Antibody mutants against thioredoxin

The starting design is an antibody Fv modelled against thioredoxin, sitting across several target loops and an adjoining helix.

Target: MEIKILGVGCPKCERVEENVKKVIDDIGIHAEVEKVTDIVDMMKYGVMMTPALVVNNETKCQGRVPSIEEIKGWFQI

Starting design: VH: QVQLVQSGAEVKKPGASVKVSCKASGYTFTAHNINWVRQAPGQGLEWMGWIYPWDRYTDYAQKVQGRVTMTADTSTSTAYMDLRSLRSDDTAVYYCARLYFDNILYGMDVWGQGTTVTVSS VL: DIVMTQTPLSLSVTPGQPASISCKSSQSLTSKYGISALYWYLQKPGQPPQLLIYEGSNRDSGVPDRFSGSGSGTDFTLKISRVEAEDVGIYYCMQDAYDHPTFGQGTKVEIK

Backbone model:
Amino acid sequence: MEIKILGVGCPKCERVEENVKKVIDDIGIHAEVEKVTDIVDMMKYGVMMTPALVVNNETKCQGRVPSIEEIKGWFQI
Amino acid sequence: QVQLVQSGAEVKKPGASVKVSCKASGYTFTAHNINWVRQAPGQGLEWMGWIYPWDRYTDYAQKVQGRVTMTADTSTSTAYMDLRSLRSDDTAVYYCARLYFDNILYGMDVWGQGTTVTVSS
Amino acid sequence: DIVMTQTPLSLSVTPGQPASISCKSSQSLTSKYGISALYWYLQKPGQPPQLLIYEGSNRDSGVPDRFSGSGSGTDFTLKISRVEAEDVGIYYCMQDAYDHPTFGQGTKVEIK
Repeated sequence: MEIKILGVGCPKCERVEENVKKVIDDIGIHAEVEKVTDIVDMMKYGVMMTPALVVNNETKCQGRVPSIEEIKGWFQI
Repeated sequence: QVQLVQSGAEVKKPGASVKVSCKASGYTFTAHNINWVRQAPGQGLEWMGWIYPWDRYTDYAQKVQGRVTMTADTSTSTAYMDLRSLRSDDTAVYYCARLYFDNILYGMDVWGQGTTVTVSS
Repeated sequence: DIVMTQTPLSLSVTPGQPASISCKSSQSLTSKYGISALYWYLQKPGQPPQLLIYEGSNRDSGVPDRFSGSGSGTDFTLKISRVEAEDVGIYYCMQDAYDHPTFGQGTKVEIK
């Protein structure tokens, strides 16, 4: 599972990081987590608003902090 | 050049609904959130909710949850705020505001002129 | 919700004198990377709010350099080094560090 957290280190971006880490720990999955901070690199994923969460190259959320419950749903395949 | 132009003033009775429009120009409408903020006479600013016009995702303030619907028409670059079951304490000026993002969070950088809604029996 | 507390709520200033407005939040607005989601707005009489300061300390385009923002964490300050007649209005701080934006109560600035 590849997880990309897109953001420039704003407070909301930091909360997405925290929520993703909590879900990974709670459900015990193995995931490769990458932070993407360069705007040009973010555009490769079709993201125009941060924070954003991309799971296996699919943008799940942008411009907001997803809940723990939402993230769990996206991670459980 | 970037503008948000709102619909005109409304006078309503308690229990009615009001729909305020916010027409955007001078930027890519789907690239930024539209926030709705109201201000009762002599009072401060109160956030009501936002819509992301690209996917029409919405989030509403708890105080108005269940009474408000925010929509967007991308073909006309127009956002709408529909407030139902009006009460006298909904009397306020209603603003739309763009939340601008370009790898820096500029906040609500462009505001509409405001729409006065008066709720009286 | 994050509570934003402004002090003072009202300020009467002699033209040319400095003014200072405090904004305190109930939780930190500053990320571990030093980015603050704290904003200042001026609402002039009869007008919608206008952005003055973004990310705690950066002036918006066209904002005079007599306006400066500072602070981090839970404590932020807006200063006007020399108040002019055009600076009259209500100043609001706003946070956008959590699920929704919230505003301070406003600080009315007037000329005496």

On the heavy side, Asn33, Tyr52 and Phe101 gather around target Met49, while Trp50 and Tyr57 rest against target Arg64. On the light side, CDR-L1 covers target Gly9 to Pro11, Asp96 forms a salt bridge with target Lys12, and Tyr98 lies against target Arg15. Numbering runs sequentially along each chain. All structures and outcomes here are computed predictions, untested by experiment. Each mutant is compared with the parent, the best design so far.

Mutant 1. Q: What follows from alanine in place of heavy Tyr57 and glycine in place of heavy Phe101? A: The mutant scores above the starting design and becomes the parent. Alanine still reaches target Arg64. Glycine gives up the ring's packing against target Met49 and Thr50 but forms a backbone-to-backbone hydrogen bond with Thr50. Removing bulk may let the loop approach more closely, though neither edit is tested alone.

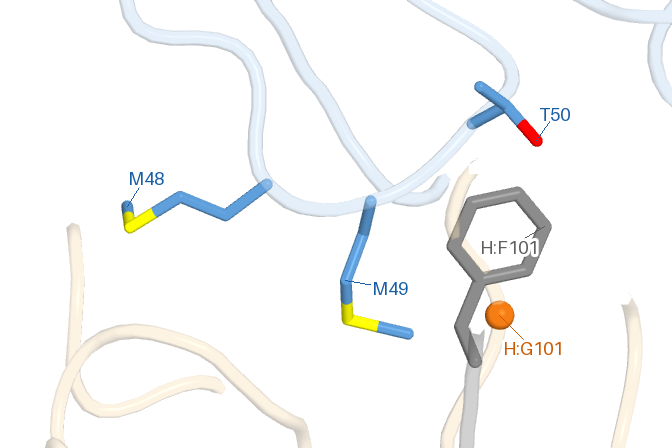
Glycine (orange) in place of heavy Phe101 (gray), with target Met48, Met49 and Thr50 (blue). Dashes in these pictures mark polar contacts in a single prediction; the text counts only contacts that most of the models share.

Mutant 2. Q: How about tyrosine in place of heavy Trp54 and serine in place of heavy Asp102? A: This scores below the parent. Tryptophan spans target Thr59, Cys61 and Gln62, whereas tyrosine meets target Met48 instead. Serine keeps the hydrogen bond from its own backbone to target Thr50, so the smaller ring's departure from the target strand seems the likelier cost.

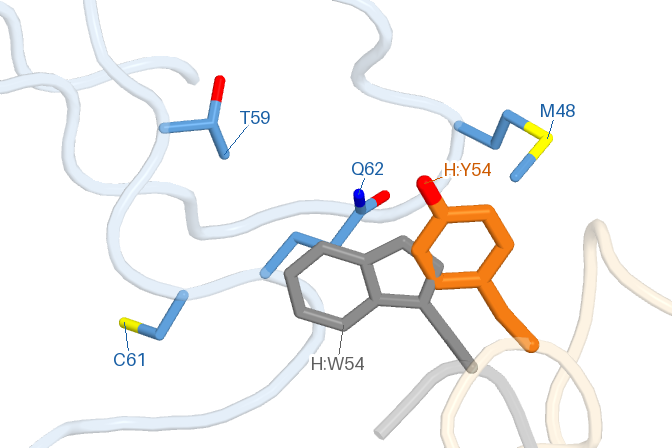
Tyrosine in place of heavy Trp54, with target Met48, Thr59, Cys61 and Gln62.

Mutant 3. Q: What happens with histidine in place of heavy Trp54 and proline in place of heavy Gly101? A: The pair scores far below the parent. Histidine makes no lasting contact. Proline only grazes target Met48, and the backbone bond to target Thr50 disappears. Proline restricts the backbone and lacks an amide hydrogen, so either edit could be responsible.

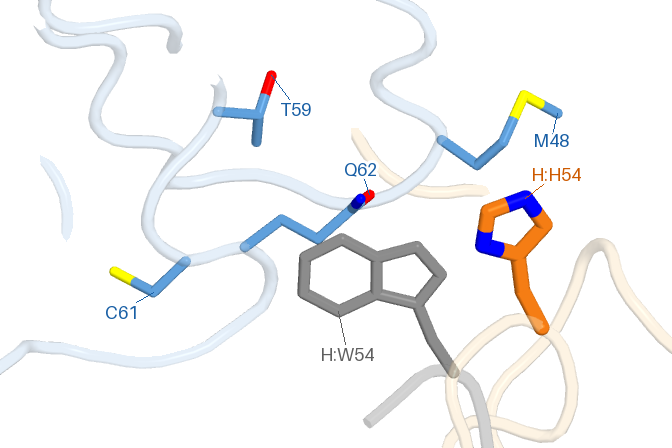
Histidine in place of heavy Trp54, with target Met48, Thr59, Cys61 and Gln62.

Mutant 4. Q: How about lysine in place of light Tyr33 and tryptophan in place of light Tyr98? A: This scores above the parent, and both edits carry forward. Lysine stays against target Gly9 but drops tyrosine's hydrogen bond to target Lys35. Tryptophan keeps the contact with target Arg15. Its broader ring may suit arginine's flat, charged group, but the contacts alone do not explain the gain.

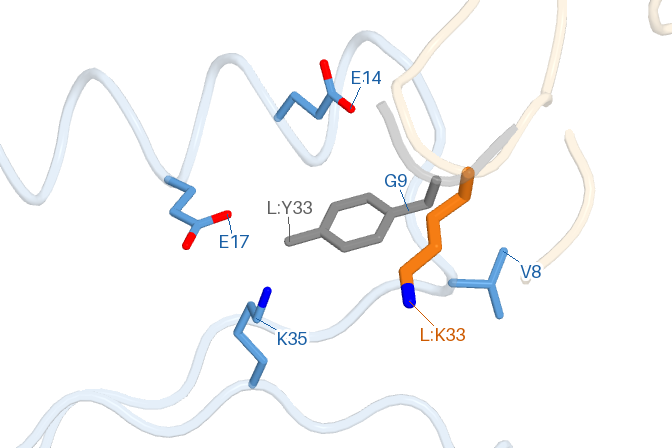
Lysine in place of light Tyr33, with target Gly9, Glu14, Glu17 and Lys35.

Mutant 5. Q: What comes of alanine in place of light Ser31 and proline in place of light Asp99? A: The mutant scores below the parent. Alanine preserves serine's packing but has no hydroxyl to bond with the backbone of target Gly9. Proline loses aspartate's salt bridge to target Arg15. Heavy Tyr52 and Gly101 gain hydrogen bonds, while light Lys33 and Ile35 lose contacts, suggesting that CDR-L1 sits less snugly.

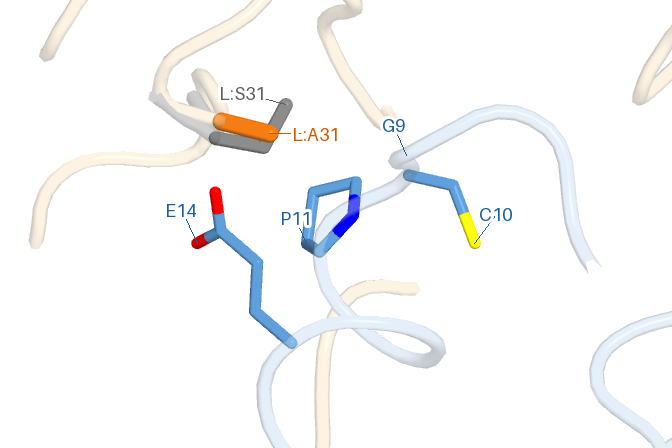
Alanine in place of light Ser31, with target Gly9, Cys10, Pro11 and Glu14.

Mutant 6. Q: What about glycine in place of light Asp96 and leucine in place of light Asp99? A: It scores far below the parent, and the antibody cannot be placed reliably. In the parent these aspartates pair with target Lys12 and Arg15. Removing both charges probably leaves that positive patch poorly matched.

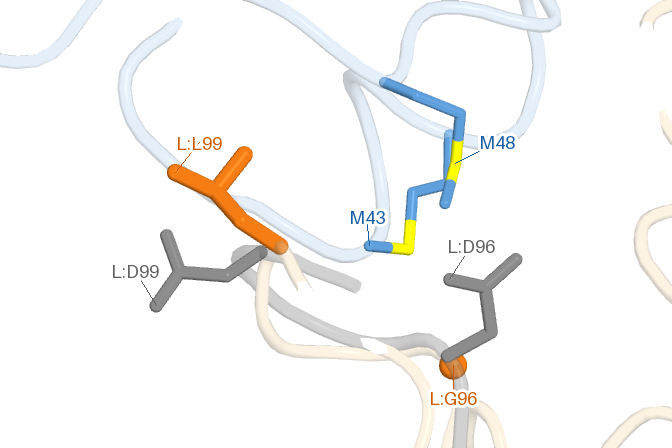
Glycine in place of light Asp96 and leucine in place of light Asp99, with the parent overlaid on the new pose and target Met43 and Met48 drawn.

Mutant 7. Q: What follows from lysine in place of heavy Gly101 and glutamate in place of light Asp99? A: Together they score far below the parent. In this parent, glycine only brushes target Met48 and Met49. Lysine presses against target Met49 and Gly63 but brings its charge near target Lys12, where repulsion is plausible. Glutamate, although still acidic, loses the bridge to target Arg15.

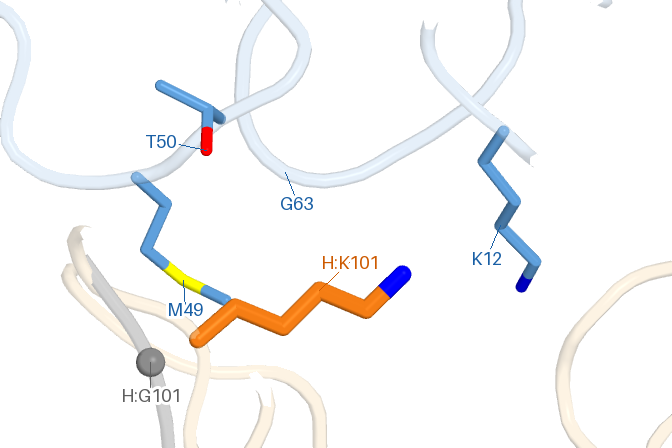
Lysine in place of heavy Gly101, with target Lys12, Met49, Thr50 and Gly63.

Mutant 8. Q: How does the design fare with serine in place of heavy Asn33 and valine in place of light Ala37? A: It scores far below the parent. Heavy position 33 hardly meets the target either way. Valine still touches target Pro11, but light Ile35 loses that contact and light Ser31 leaves target Glu14. The branched side chain may crowd its neighbours, though these modest shifts explain so large a drop only partly.

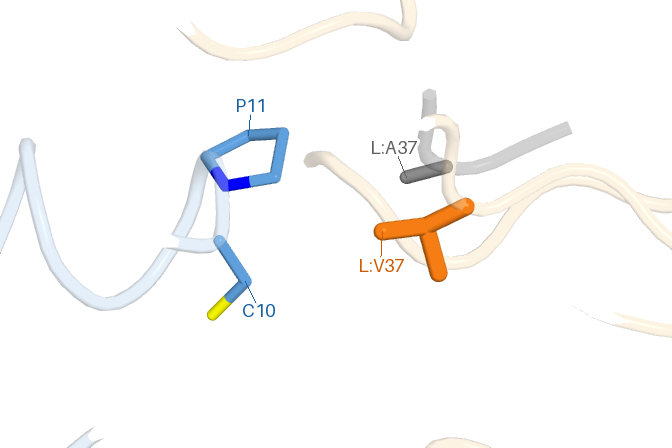
Valine in place of light Ala37, with target Cys10 and Pro11.

Mutant 9. Q: What happens with tyrosine in place of light Leu29 and glutamate in place of light Asp96? A: The mutant scores far below the parent, with no dependable pose. Leucine only skims target Pro11 in the parent but may support its own loop. Glutamate keeps the charge that pairs with target Lys12, yet its extra length could spoil the geometry.

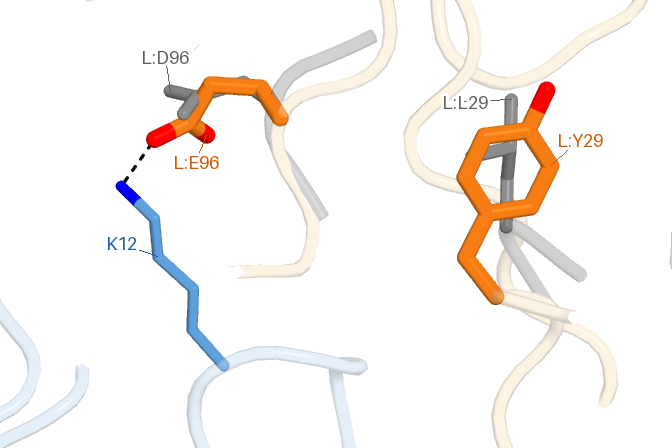
Tyrosine in place of light Leu29 and glutamate in place of light Asp96, with target Lys12.

Mutant 10. Q: How about aspartate in place of heavy Thr30 and glutamate in place of light Ser31? A: This scores far below the parent, and its placement is uncertain. The parent's threonine scarcely reaches target Met48, whereas its serine bonds to target Gly9 and nestles beside target Glu14. A longer, negative side chain there might both clash and repel.

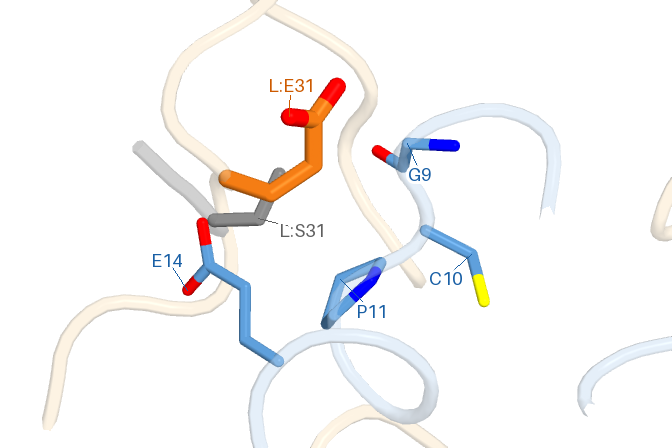
Glutamate in place of light Ser31, with target Gly9, Cys10, Pro11 and Glu14.

Mutant 11. Q: What comes of asparagine in place of light Asp99 and tyrosine in place of light Pro101? A: The mutant scores above the parent and replaces it. Asparagine trades the salt bridge to target Arg15 for packing against target Val65 and a hydrogen bond to its backbone. Proline has no stable contact, whereas tyrosine lies along target Lys12 and hydrogen-bonds to it. The backbone of light Asp96 also bonds to that lysine, while light Ala97 leaves target Pro11. The added polar contacts plausibly outweigh the losses, though the edits' shares are unknown.

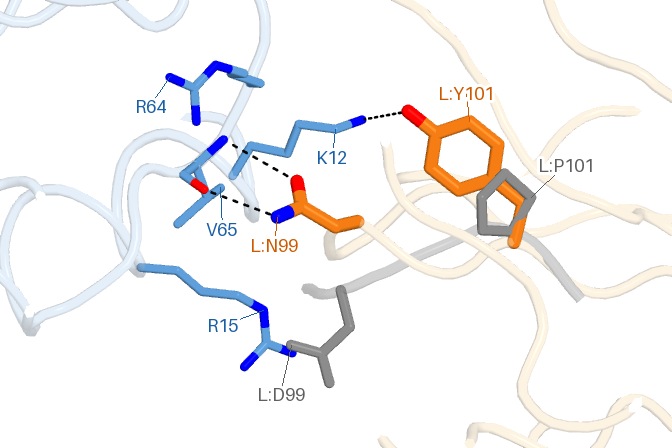
Asparagine in place of light Asp99 and tyrosine in place of light Pro101, with target Lys12, Arg15, Arg64 and Val65.

Mutant 12. Q: What about glycine in place of heavy Ala57 and arginine in place of light Asp96? A: The pair scores far below the parent and yields no trustworthy pose. Glycine removes the methyl group beside target Arg64, and arginine reverses the charge facing target Lys12. Turning a salt bridge into a repulsion is probably the larger cost.

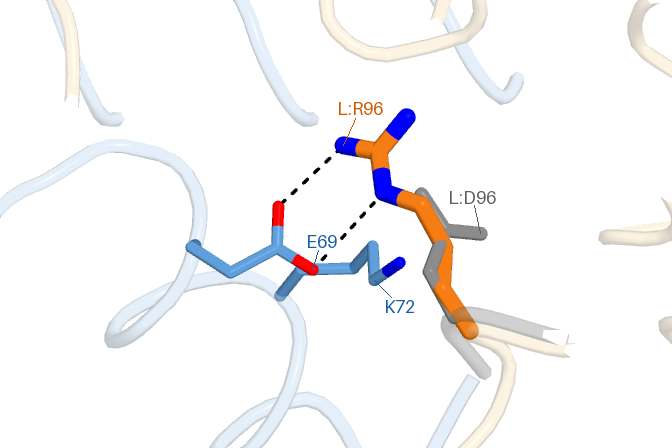
Arginine in place of light Asp96, with the parent overlaid on the new pose and target Glu69 and Lys72 drawn.

Mutant 13. Q: What follows from arginine in place of light Leu29 and leucine in place of light Ile35? A: It scores far below the parent, with its position on the target unresolved. The parent's isoleucine fits against target Val8, Cys10 and Pro11, and different branching may fit poorly. Alternatively, replacing light Leu29 may unsettle the loop, despite its marginal target contact.

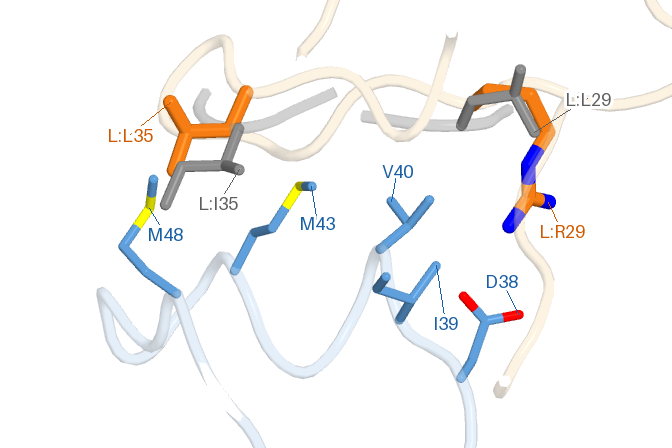
Arginine in place of light Leu29 and leucine in place of light Ile35, with the parent overlaid on the new pose and target Asp38, Ile39, Val40, Met43 and Met48 drawn.

Mutant 14. Q: How does the design fare with threonine in place of heavy Trp54 and serine in place of heavy Leu99? A: It scores far below the parent. Neither new residue holds a contact, whereas tryptophan covers target Thr59 to Gln62 and leucine grazes target Met49. Heavy Ala31 and Leu105 also lose their methionine contacts. As with tyrosine and histidine, threonine appears too small to cover the strand.

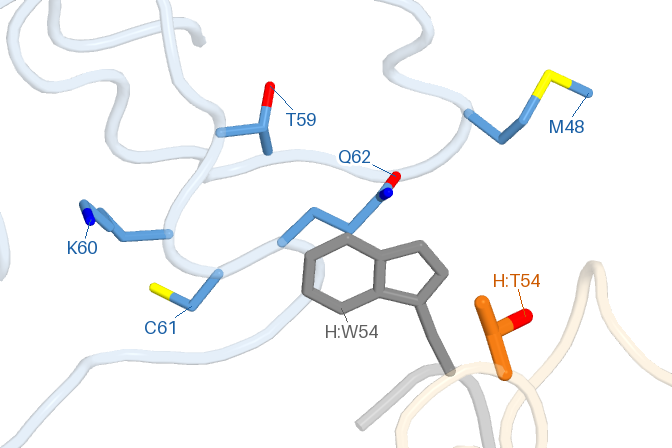
Threonine in place of heavy Trp54, with target Thr59, Lys60, Cys61 and Gln62.

Mutant 15. Q: What happens with aspartate in place of light Ile35 and arginine in place of light Asn99? A: The mutant scores far below the parent. Aspartate only skims the largely nonpolar stretch from target Val8 to Pro11 that isoleucine covers. Arginine keeps the bond to target Val65 and adds a salt bridge to target Glu70, but approaches the like charge of target Arg64. Lost packing and repulsion may outweigh the new bridge.

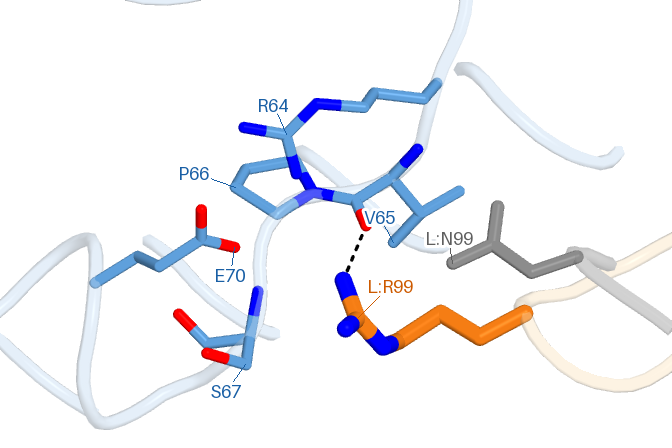
Arginine in place of light Asn99, with target Arg64, Val65, Ser67 and Glu70.

The best design is mutant 11, which also carries the edits of mutants 1 and 4. It scores far above the starting design, and its interface is predicted with confidence.

Final design: VH: QVQLVQSGAEVKKPGASVKVSCKASGYTFTAHNINWVRQAPGQGLEWMGWIYPWDRATDYAQKVQGRVTMTADTSTSTAYMDLRSLRSDDTAVYYCARLYGDNILYGMDVWGQGTTVTVSS VL: DIVMTQTPLSLSVTPGQPASISCKSSQSLTSKKGISALYWYLQKPGQPPQLLIYEGSNRDSGVPDRFSGSGSGTDFTLKISRVEAEDVGIYYCMQDAWNHYTFGQGTKVEIK

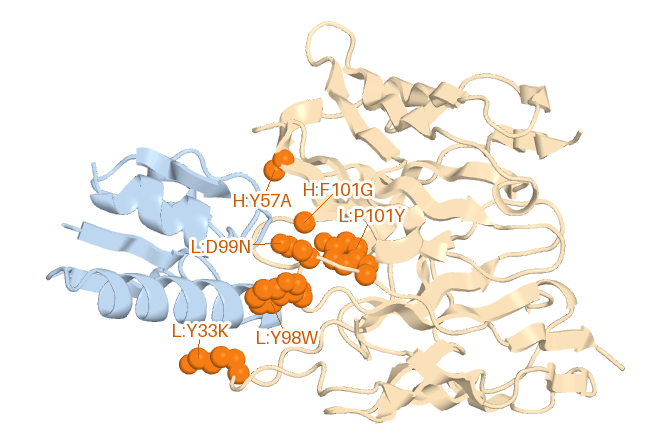
The final complex, with the target pale blue, the binder pale orange and side chains that differ from the start as orange spheres.

On the light chain, the predictions favor a close fit around target Val8 to Pro11: a small hydroxyl at Ser31, a branched hydrophobe at Ile35 and little bulk at Ala37. They favor light Asp96 and Tyr101 as polar partners for target Lys12, aromatic light Trp98 against target Arg15, and neutral light Asn99 bonding to the backbone of target Val65.

On the heavy chain, they favor the broad ring of Trp54 across target Thr59 to Gln62, small residues at 57 and 101, and a CDR-H3 backbone that reaches target Thr50. Heavy Trp50 and Asp55 offer target Arg64 a ring and an opposite charge.

Because the edits come in pairs, these preferences remain inferences. The predictions argue against shrinking heavy Trp54, replacing light Leu29 or Asp96, adding bulk or charge at light 31, 35 or 37, and bringing positive charge near target Lys12 or Arg64.